Antibody substitutions against a putative pterin-4-alpha-carbinolamine dehydratase

An arginine projects from a strand of this putative pterin-4-alpha-carbinolamine dehydratase from Marinicella, meeting a tryptophan, a glutamate and a histidine of the starting antibody Fv. All structures and outcomes here are computed, from models scored at the interface, rather than measured.

Target sequence: MNNSDTLETQCQPCQGGMNALSQDQIKSYMQTINPAWQYLPEAVSIKRSFNFKNFSKTMFFVNAVAAMADQQGHHPDVEFGYNYCRVRLTTHEAKGLTTNDFICAKKVDGLV

Starting Fv: VH: EVQLVESGGGLVQPGGSLRLSCAASGFTIDDYWMHWVRQAPGKGLEWVASITDGGYYTSYADSVKGRFTISADTSKNTAYLQMNSLRAEDTAVYYCARDGIYGDAGVGIGMEYWGQGTLVTVSS VL: DIQMTQSPSSLSASVGDRVTITCRASQSIWDEVAWYQQKPGKAPKLLIYSTTILLSGVPSRFSGSRSGTDFTLTISSLQPEDFATYYCQQYHEPPYTFGQGTKVEIK

Here is the predicted structure of the unmutated complex.
């Protein structure tokens, strides 16, 4: 299978055939998203935190992430409060990171 | 250009009160988190208090809770620190600071702009 | 309260040296760490936020990294203007505590 480093613009269905990315692929895809995203190899995930002026700005962002995730069929774990939103992406079915995680990270980057 | 100018420091006896002001220019203070950070002579930095959203959300270091109050006056574009029941250990240079460092994500904690500081001395 | 244990408290170095300063957080704080530089008689200057992101205008010889709850500021080749005191700060939750500082002095 041709697993190019080219990132798709839309998430693909995770149907048990999608494999976790290799360490080299992860390193490459990390360069396509905001430098504030951090790779956590022990949890096999990528994470980024966001801070906002107040709760209404936070909730606007949280709802934007939710709408994007539903449209893509791929969802982050989200933690938020008054002035923060913490976004974690991983692909549970693959027990690791897939291109969908990086597609969603790039789309989250576009929301701010 | 963003500027922060502290004033109101001075010599005060233990148990006394002082009100510090942080006059802001180049931005509207309601749009950002504002902070007070102090530094005792020869010591490190200590976060004191934060305010956002025109006073809707405030937070305080444990060492000043119940004694200090952070506030803002939008019409004067000025943040304040009301310091009551002052103690010798409150002696420090007090800085005000503003957020502005999270790029496109908005405003958060991360103090990009600082004033020059104002000295508060609590001594008998 | 989250404690930020900064080490060393001071160090001596020469121009051109690689300098490493570490802060350990007392609990998980994600990437919510900032680093500041302070010169005598001046207000602190923000260098790095989100553990690794340099503020615009900060020289590329400064870098930040994380391993677990250990956060590191590195100066790859120390310059004369880098002799100062450095502080880490967590902004995960209030109180937004600073480390105690690291004074970098000329050898």
């Amino acid at each position: 299978m041709n697993n190019s480093d080219t990132l798709e613009t839309q998430c693909q269905p995770c149907q048990g055939g999608m494999n976790a990315l290799s360490q080299d692929q992860i390193k490459s895809y990390m360069q396509t998203i905001n430098p504030a995203w951090q790779y956590l190899p022990e949890a096999v995930s990528i994470k980024r935190s966001f801070n906002f002026k107040n709760f209404s700005k936070t909730m606007f962002f949280v709802n934007a992430v939710a709408a994007m995730a539903d449209q893509q069929g791929h969802h982050p774990d989200v933690e938020f409060g008054y002035n923060y939103c913490r976004v974690r992406l991983t692909t549970h079915e693959a027990k690791g990171l897939t291109t969908n995680d990086f597609i969603c990270a790039k789309k989250v980057d576009g929301l701010v | 250009e963003v500027q922060l100018v502290e004033s109101g420091g001075g010599l005060v006896q233990p148990g006394g009160s002082l009100r510090l002001s942080c006059a802001a220019s180049g931005f509207t203070i309601d749009d950002y988190w504002m902070h007070w950070v102090r530094q005792a002579p020869g010591k490190g930095l200590e976060w004191v208090a934060s305010i956002t959203d025109g006073g809707y959300y405030t937070s305080y270091a444990d060492s000043v809770k119940g004694r200090f109050t952070i506030s803002a006056d939008t019409s004067k574009n000025t943040a304040y620190l009301q310091m009551n029941s002052l103690r010798a250990e409150d002696t420090a240079v007090y800085y005000c600071a503003r957020d502005g460092i999270y790029g496109d994500a908005g405003v958060g904690i991360g103090m990009e702009y600082w004033g020059q500081g104002t000295l508060v001395t609590v001594s008998s | 309260d989250i404690q930020m244990t900064q080490s060393p408290s001071s160090l001596s170095a020469s121009v051109g040296d690689r300098v490493t300063i570490t802060c350990r957080a007392s609990q998980s704080i994600w990437d919510e760490v900032a680093w500041y530089q302070q010169k005598p008689g001046k207000a602190p200057k923000l260098l790095i936020y989100s553990t690794t992101i340099l503020l615009s205008g900060v020289p590329s010889r400064f870098s930040g990294s994380r391993s677990g709850t250990d956060f590191t500021l590195t100066i790859s080749s120390l310059q004369p203007e880098d002799f100062a005191t450095y502080y880490c700060q967590q902004y995960h939750e209030p109180p937004y505590t600073f480390g105690q500082g690291t004074k970098v002095e000329i050898k």

Numbering is sequential along each chain. Antibody residues are marked heavy-chain or light-chain; the others are the target's. Each round modifies the reference, the best design so far.

Round 1. Problem: What does light-chain Glu32→Asp do in CDR-L1? Solution: It is predicted to weaken binding. The glutamate hydrogen-bonds to Ser49 and forms a salt bridge with Arg86, the strand arginine. Aspartate keeps the charge but is shorter and may fit less well, though the variant has no reliable pose to show this.

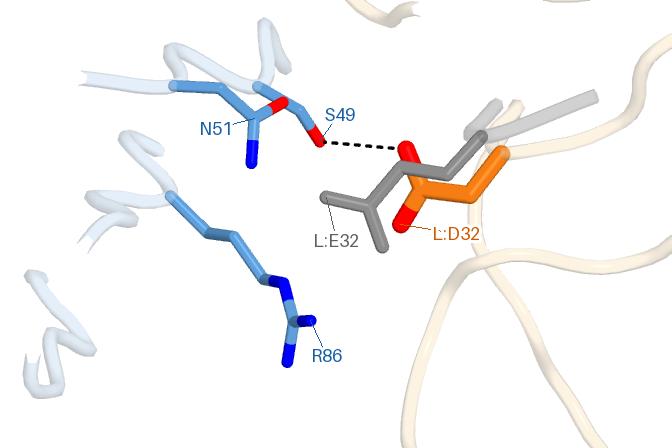
Light-chain Glu32→Asp near target Ser49, Asn51 and Arg86, with the old side chain gray, the new one orange and target residues blue. Only one of the repeated predictions is pictured each time, with dashes for its possible hydrogen bonds; only those that persist from model to model count as bonds in the text.

Round 2. Problem: How do heavy-chain Ala105→Gly (CDR-H3) and light-chain Trp30→Leu (CDR-L1) fare together? Solution: The pair is inferior by the score. The alanine rests on Val112, and the tryptophan covers the strand residues Lys47, Arg86, Val87 and Arg88. Both substitutions remove packing surface, but the pose is too uncertain to apportion blame.

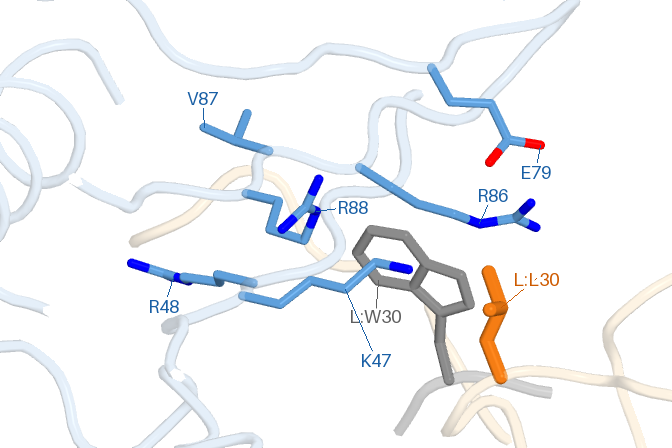
Light-chain Trp30→Leu near target Lys47, Arg86, Val87 and Arg88.

Round 3. Problem: What follows from heavy-chain Thr52→Glu and Tyr57→Trp in CDR-H2? Solution: They are predicted to stabilize the complex, and both enter the reference. Glutamate trades threonine's hydrogen bond to the Lys53 backbone for one to the loop residue Tyr82, against which both positions still pack. Heavy-chain Tyr56 leaves Tyr82, while light-chain Trp30 gains Arg48. This round cannot separate the two contributions.

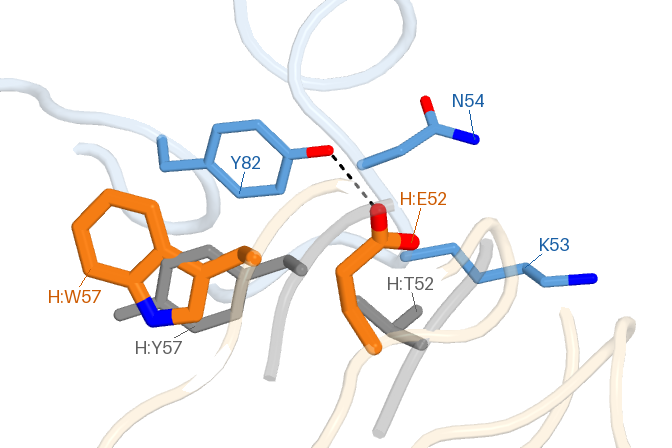
Heavy-chain Thr52→Glu and Tyr57→Trp near target Lys53, Asn54 and Tyr82.

Round 4. Problem: What is the effect of heavy-chain Gly108→Thr in CDR-H3? Solution: Binding is predicted to strengthen, so the threonine is carried forward. Where glycine only grazes Asn51, threonine makes a backbone-to-backbone hydrogen bond with it and lies against Phe52 and Lys53. Heavy-chain Gly106 and Asp104 gain hydrogen bonds to Lys53 and Lys57 respectively, and heavy-chain Ile101 meets Lys53. The branched side chain plausibly steadies the loop along the target's strand.

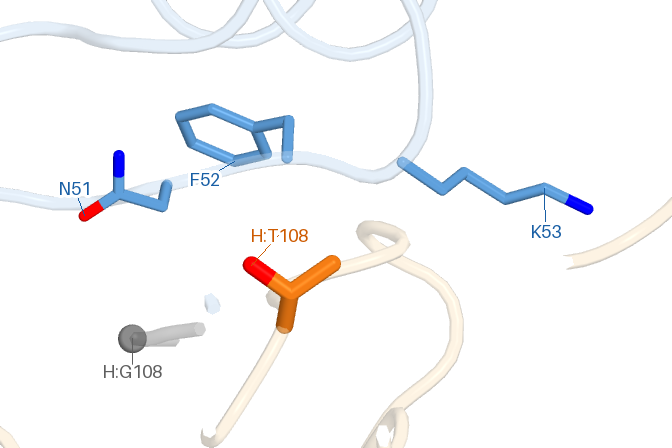
Heavy-chain Gly108→Thr, with the designs superimposed, near target Asn51, Phe52 and Lys53.

Round 5. Problem: How does CDR-H3 respond to heavy-chain Tyr102→Ala with Thr108→Asp? Solution: The pair is predicted to destabilize the complex greatly. The tyrosine only brushes Arg48 and Val112, whereas the threonine is closely engaged. A charge beside Phe52 may be costly, or the tyrosine may support the loop; no dependable pose is available to decide.

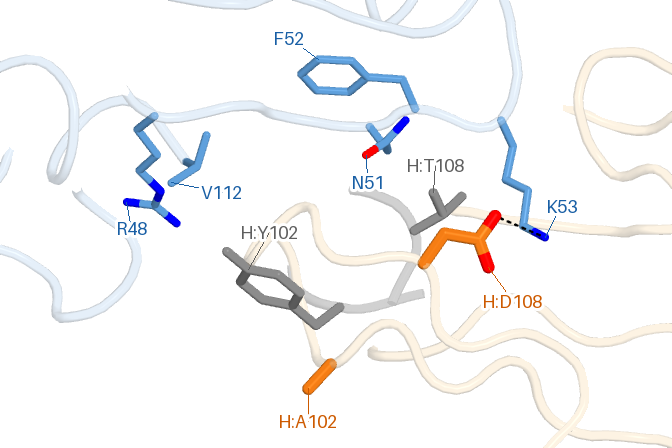
Heavy-chain Tyr102→Ala and Thr108→Asp near target Arg48, Asn51, Phe52, Lys53 and Val112.

Round 6. Problem: What comes of heavy-chain Thr108→Val with light-chain Glu32→Gln? Solution: The variant is far inferior by the score. Valine keeps the backbone bond to Asn51 and the Phe52 contact but leaves Lys53. Neutral glutamine hydrogen-bonds to Ser49 and Asn51 yet gives up the Arg86 salt bridge. Either the lost charge or the lost hydroxyl could be responsible.

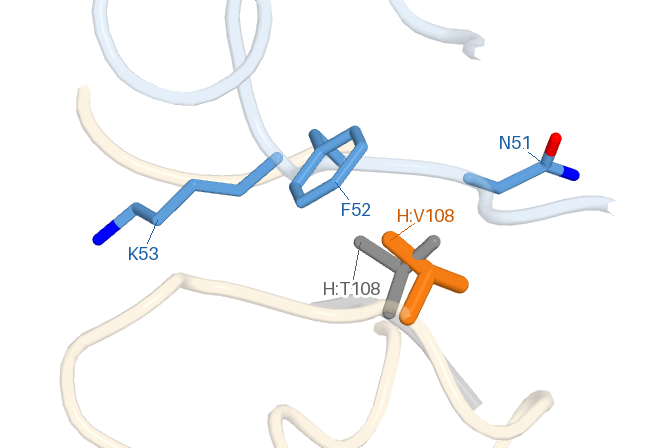
Heavy-chain Thr108→Val near target Asn51, Phe52 and Lys53.

Round 7. Problem: What does light-chain Asp31→Asn do in CDR-L1? Solution: Predicted binding is essentially unchanged, and the reference keeps aspartate. Asparagine retains a hydrogen bond to Ser49, loses the Gln38 contact, and exchanges a bond to the Ser49 backbone for one to the Ala36 backbone. Charge seems dispensable here.

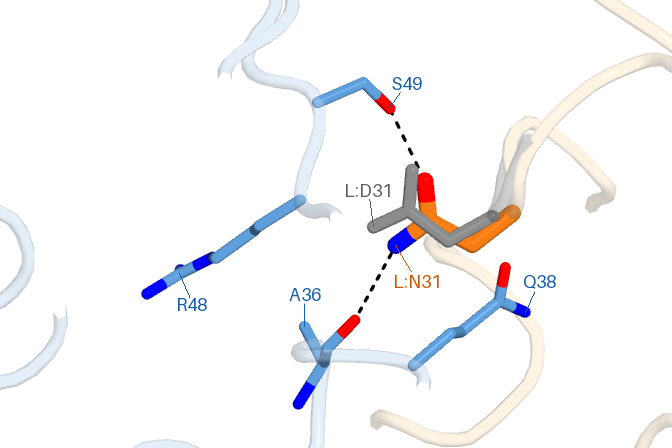
Light-chain Asp31→Asn near target Ala36, Gln38, Arg48 and Ser49.

Round 8. Problem: How does heavy-chain Asp31→Ser (CDR-H1) fare with light-chain Trp30→Phe? Solution: Together they are predicted to weaken binding sharply. Serine loses the hydrogen bond that aspartate's backbone makes to Lys53. Phenylalanine holds Lys47 and Arg86 but misses Arg48 and Val87, and nearby light-chain contacts with Pro35, Ala36 and the Ser49 backbone lapse. A single ring may be too small, though neither substitution is isolated.

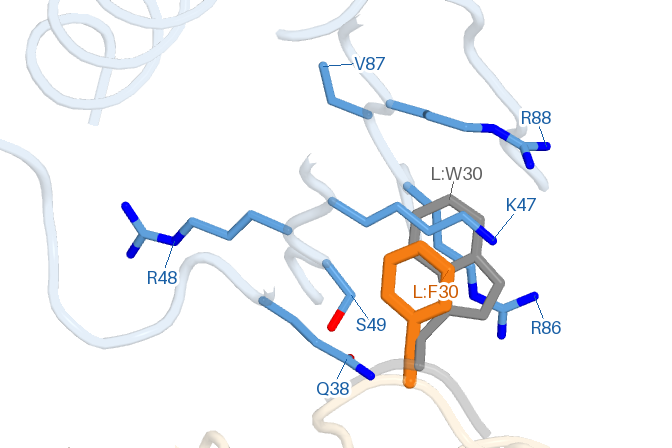
Light-chain Trp30→Phe near target Lys47, Arg48, Arg86 and Val87.

Round 9. Problem: What happens with heavy-chain Ile101→Phe (CDR-H3) and light-chain Glu32→Asp? Solution: By the score, the pair is much inferior. Phenylalanine gives up isoleucine's Lys53 contact and finds no stable replacement. Aspartate still bonds to Ser49 and Arg86 but no longer packs against Ser49, and light-chain Asp31 loses both its bonds to that serine. With round 1, this suggests that glutamate's length matters even when the salt bridge survives.

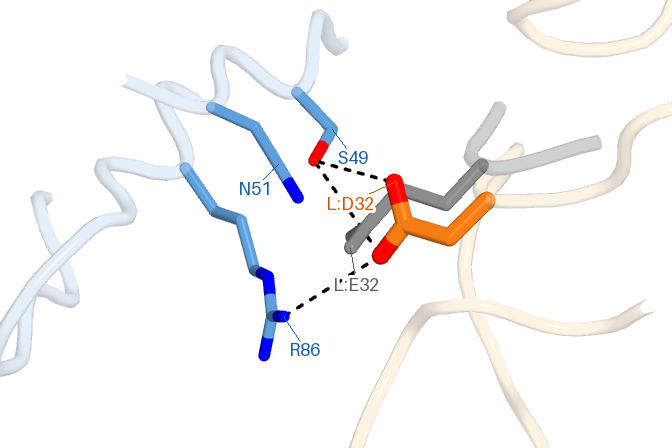
Light-chain Glu32→Asp near target Ser49, Asn51 and Arg86.

Round 10. Problem: What do heavy-chain Tyr102→Leu and light-chain Tyr91→Lys (CDR-L3) do? Solution: They are predicted to destabilize the complex. Leucine has no lasting target contact, and lysine only skims Asn51, against which the light-chain tyrosine packs. Heavy-chain Trp33 and light-chain Glu32 lose hydrogen bonds to Lys53 and Ser49 respectively. Either ring may brace its neighbours, and added positive charge may suit this basic site poorly.

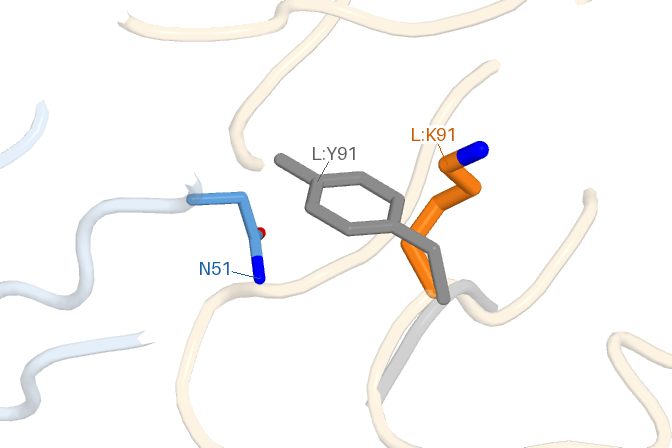
Light-chain Tyr91→Lys near target Asn51.

Round 11. Problem: What does light-chain Trp30→Ile do alone? Solution: It is predicted to weaken binding greatly. Isoleucine touches Lys47 and Arg86 but not Arg48 or Val87, and hydrogen bonds to the Ser49 backbone and Lys57 disappear elsewhere. Hydrophobicity alone seems insufficient: the broad indole probably suits the long lysine and arginine side chains lying across these strands.

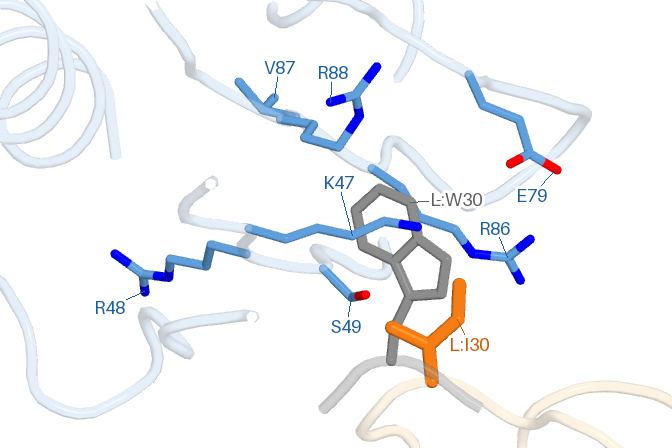
Light-chain Trp30→Ile near target Lys47, Arg48, Arg86 and Val87.

Round 12. Problem: How does heavy-chain Thr108→Asn fare with light-chain Ile53→Glu (CDR-L2)? Solution: Strong destabilization of the complex is predicted. Asparagine lacks the methyl group that threonine can offer Phe52, and glutamate puts a charge where isoleucine meets nonpolar Ala36. Both explanations are tentative, since the variant cannot be placed with confidence.

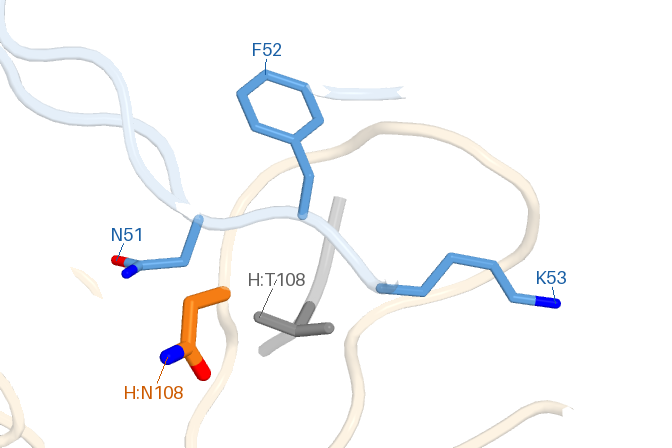
Heavy-chain Thr108→Asn, with the designs superimposed, near target Asn51, Phe52 and Lys53.

Round 13. Problem: What does the reversion heavy-chain Trp57→Tyr do? Solution: The designs are about equal by the score, and tryptophan stays. Either ring lies against Tyr82. The gain in round 3 therefore probably owes more to heavy-chain Glu52.

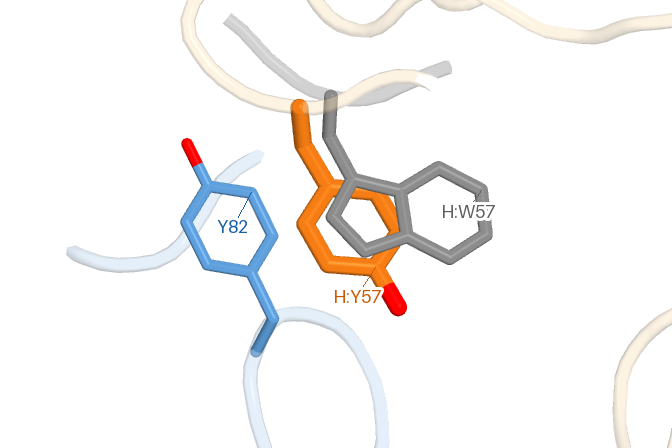
Heavy-chain Trp57→Tyr near target Tyr82.

Round 14. Problem: What results from light-chain Ser28→Ala and Trp30→Met in CDR-L1? Solution: Binding is predicted to weaken markedly, and no trustworthy pose emerges. The serine hardly reaches Lys47, so replacing the broad indole with a slender, flexible chain is the likelier cause, consistent with round 11.

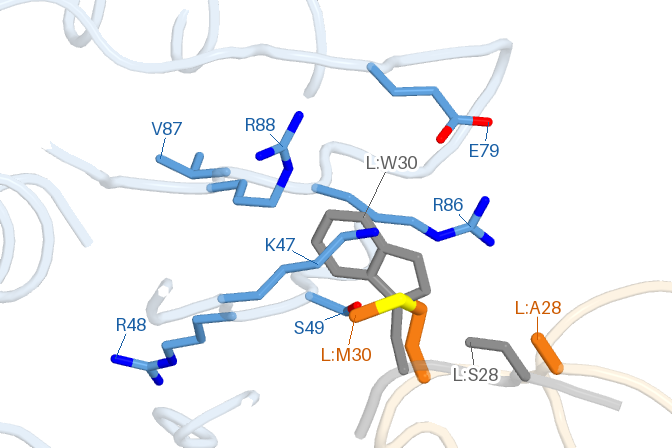
Light-chain Ser28→Ala and Trp30→Met near target Lys47, Arg48, Arg86 and Val87.

Round 15. Problem: What do heavy-chain Ala105→Gln and light-chain Thr52→Asn (CDR-L2) do together? Solution: The pair is superior by the score and joins the reference. Glutamine keeps the Val112 contact, while asparagine keeps the hydrogen bond to the Pro35 backbone but stops packing against that proline. Light-chain Ile53 now meets Pro35, and heavy-chain Trp33 bonds to the Phe52 backbone, although contacts with Lys53, Lys57 and the Ser49 backbone are lost. These exchanges do not clearly explain the gain.

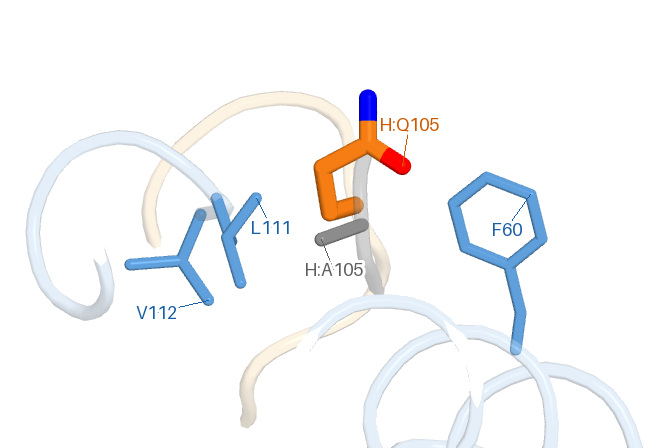
Heavy-chain Ala105→Gln near target Phe60, Leu111 and Val112.

The best design carries heavy-chain Glu52, Trp57, Gln105 and Thr108 and light-chain Asn52. It is far superior to the start by the score, with moderate confidence in its predicted interface.

Final Fv: VH: EVQLVESGGGLVQPGGSLRLSCAASGFTIDDYWMHWVRQAPGKGLEWVASIEDGGYWTSYADSVKGRFTISADTSKNTAYLQMNSLRAEDTAVYYCARDGIYGDQGVTIGMEYWGQGTLVTVSS VL: DIQMTQSPSSLSASVGDRVTITCRASQSIWDEVAWYQQKPGKAPKLLIYSTNILLSGVPSRFSGSRSGTDFTLTISSLQPEDFATYYCQQYHEPPYTFGQGTKVEIK

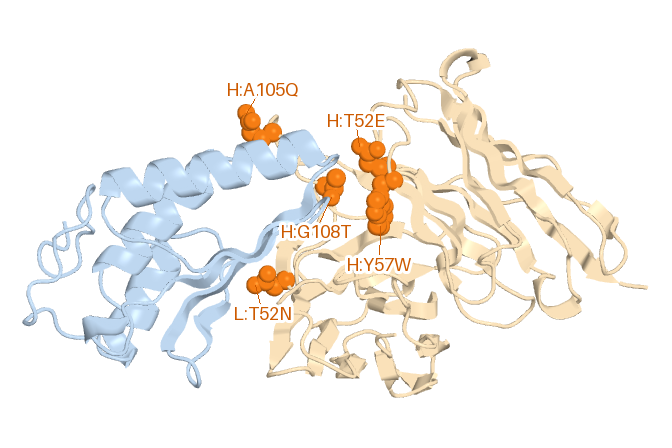
The final complex, with the target pale blue, the antibody pale orange and side chains differing from the start as orange spheres.

The predictions favor a broad indole at light-chain 30, spanning Lys47, Arg48, Arg86 and Val87, and a full-length glutamate at light-chain 32, meeting Ser49 and Arg86. They favor threonine at heavy-chain 108, pairing with the Asn51 backbone and resting on Phe52 and Lys53. Near Tyr82, they suggest glutamate at heavy-chain 52 and accept tyrosine or tryptophan at heavy-chain 57, while light-chain 31 takes aspartate or asparagine. They argue against shrinking light-chain Trp30 or shortening light-chain Glu32. Less certainly, because the evidence comes from paired substitutions, they discourage neutralizing that glutamate, adding charge beside Phe52 or Ala36, and removing the rings of heavy-chain Tyr102 or light-chain Tyr91.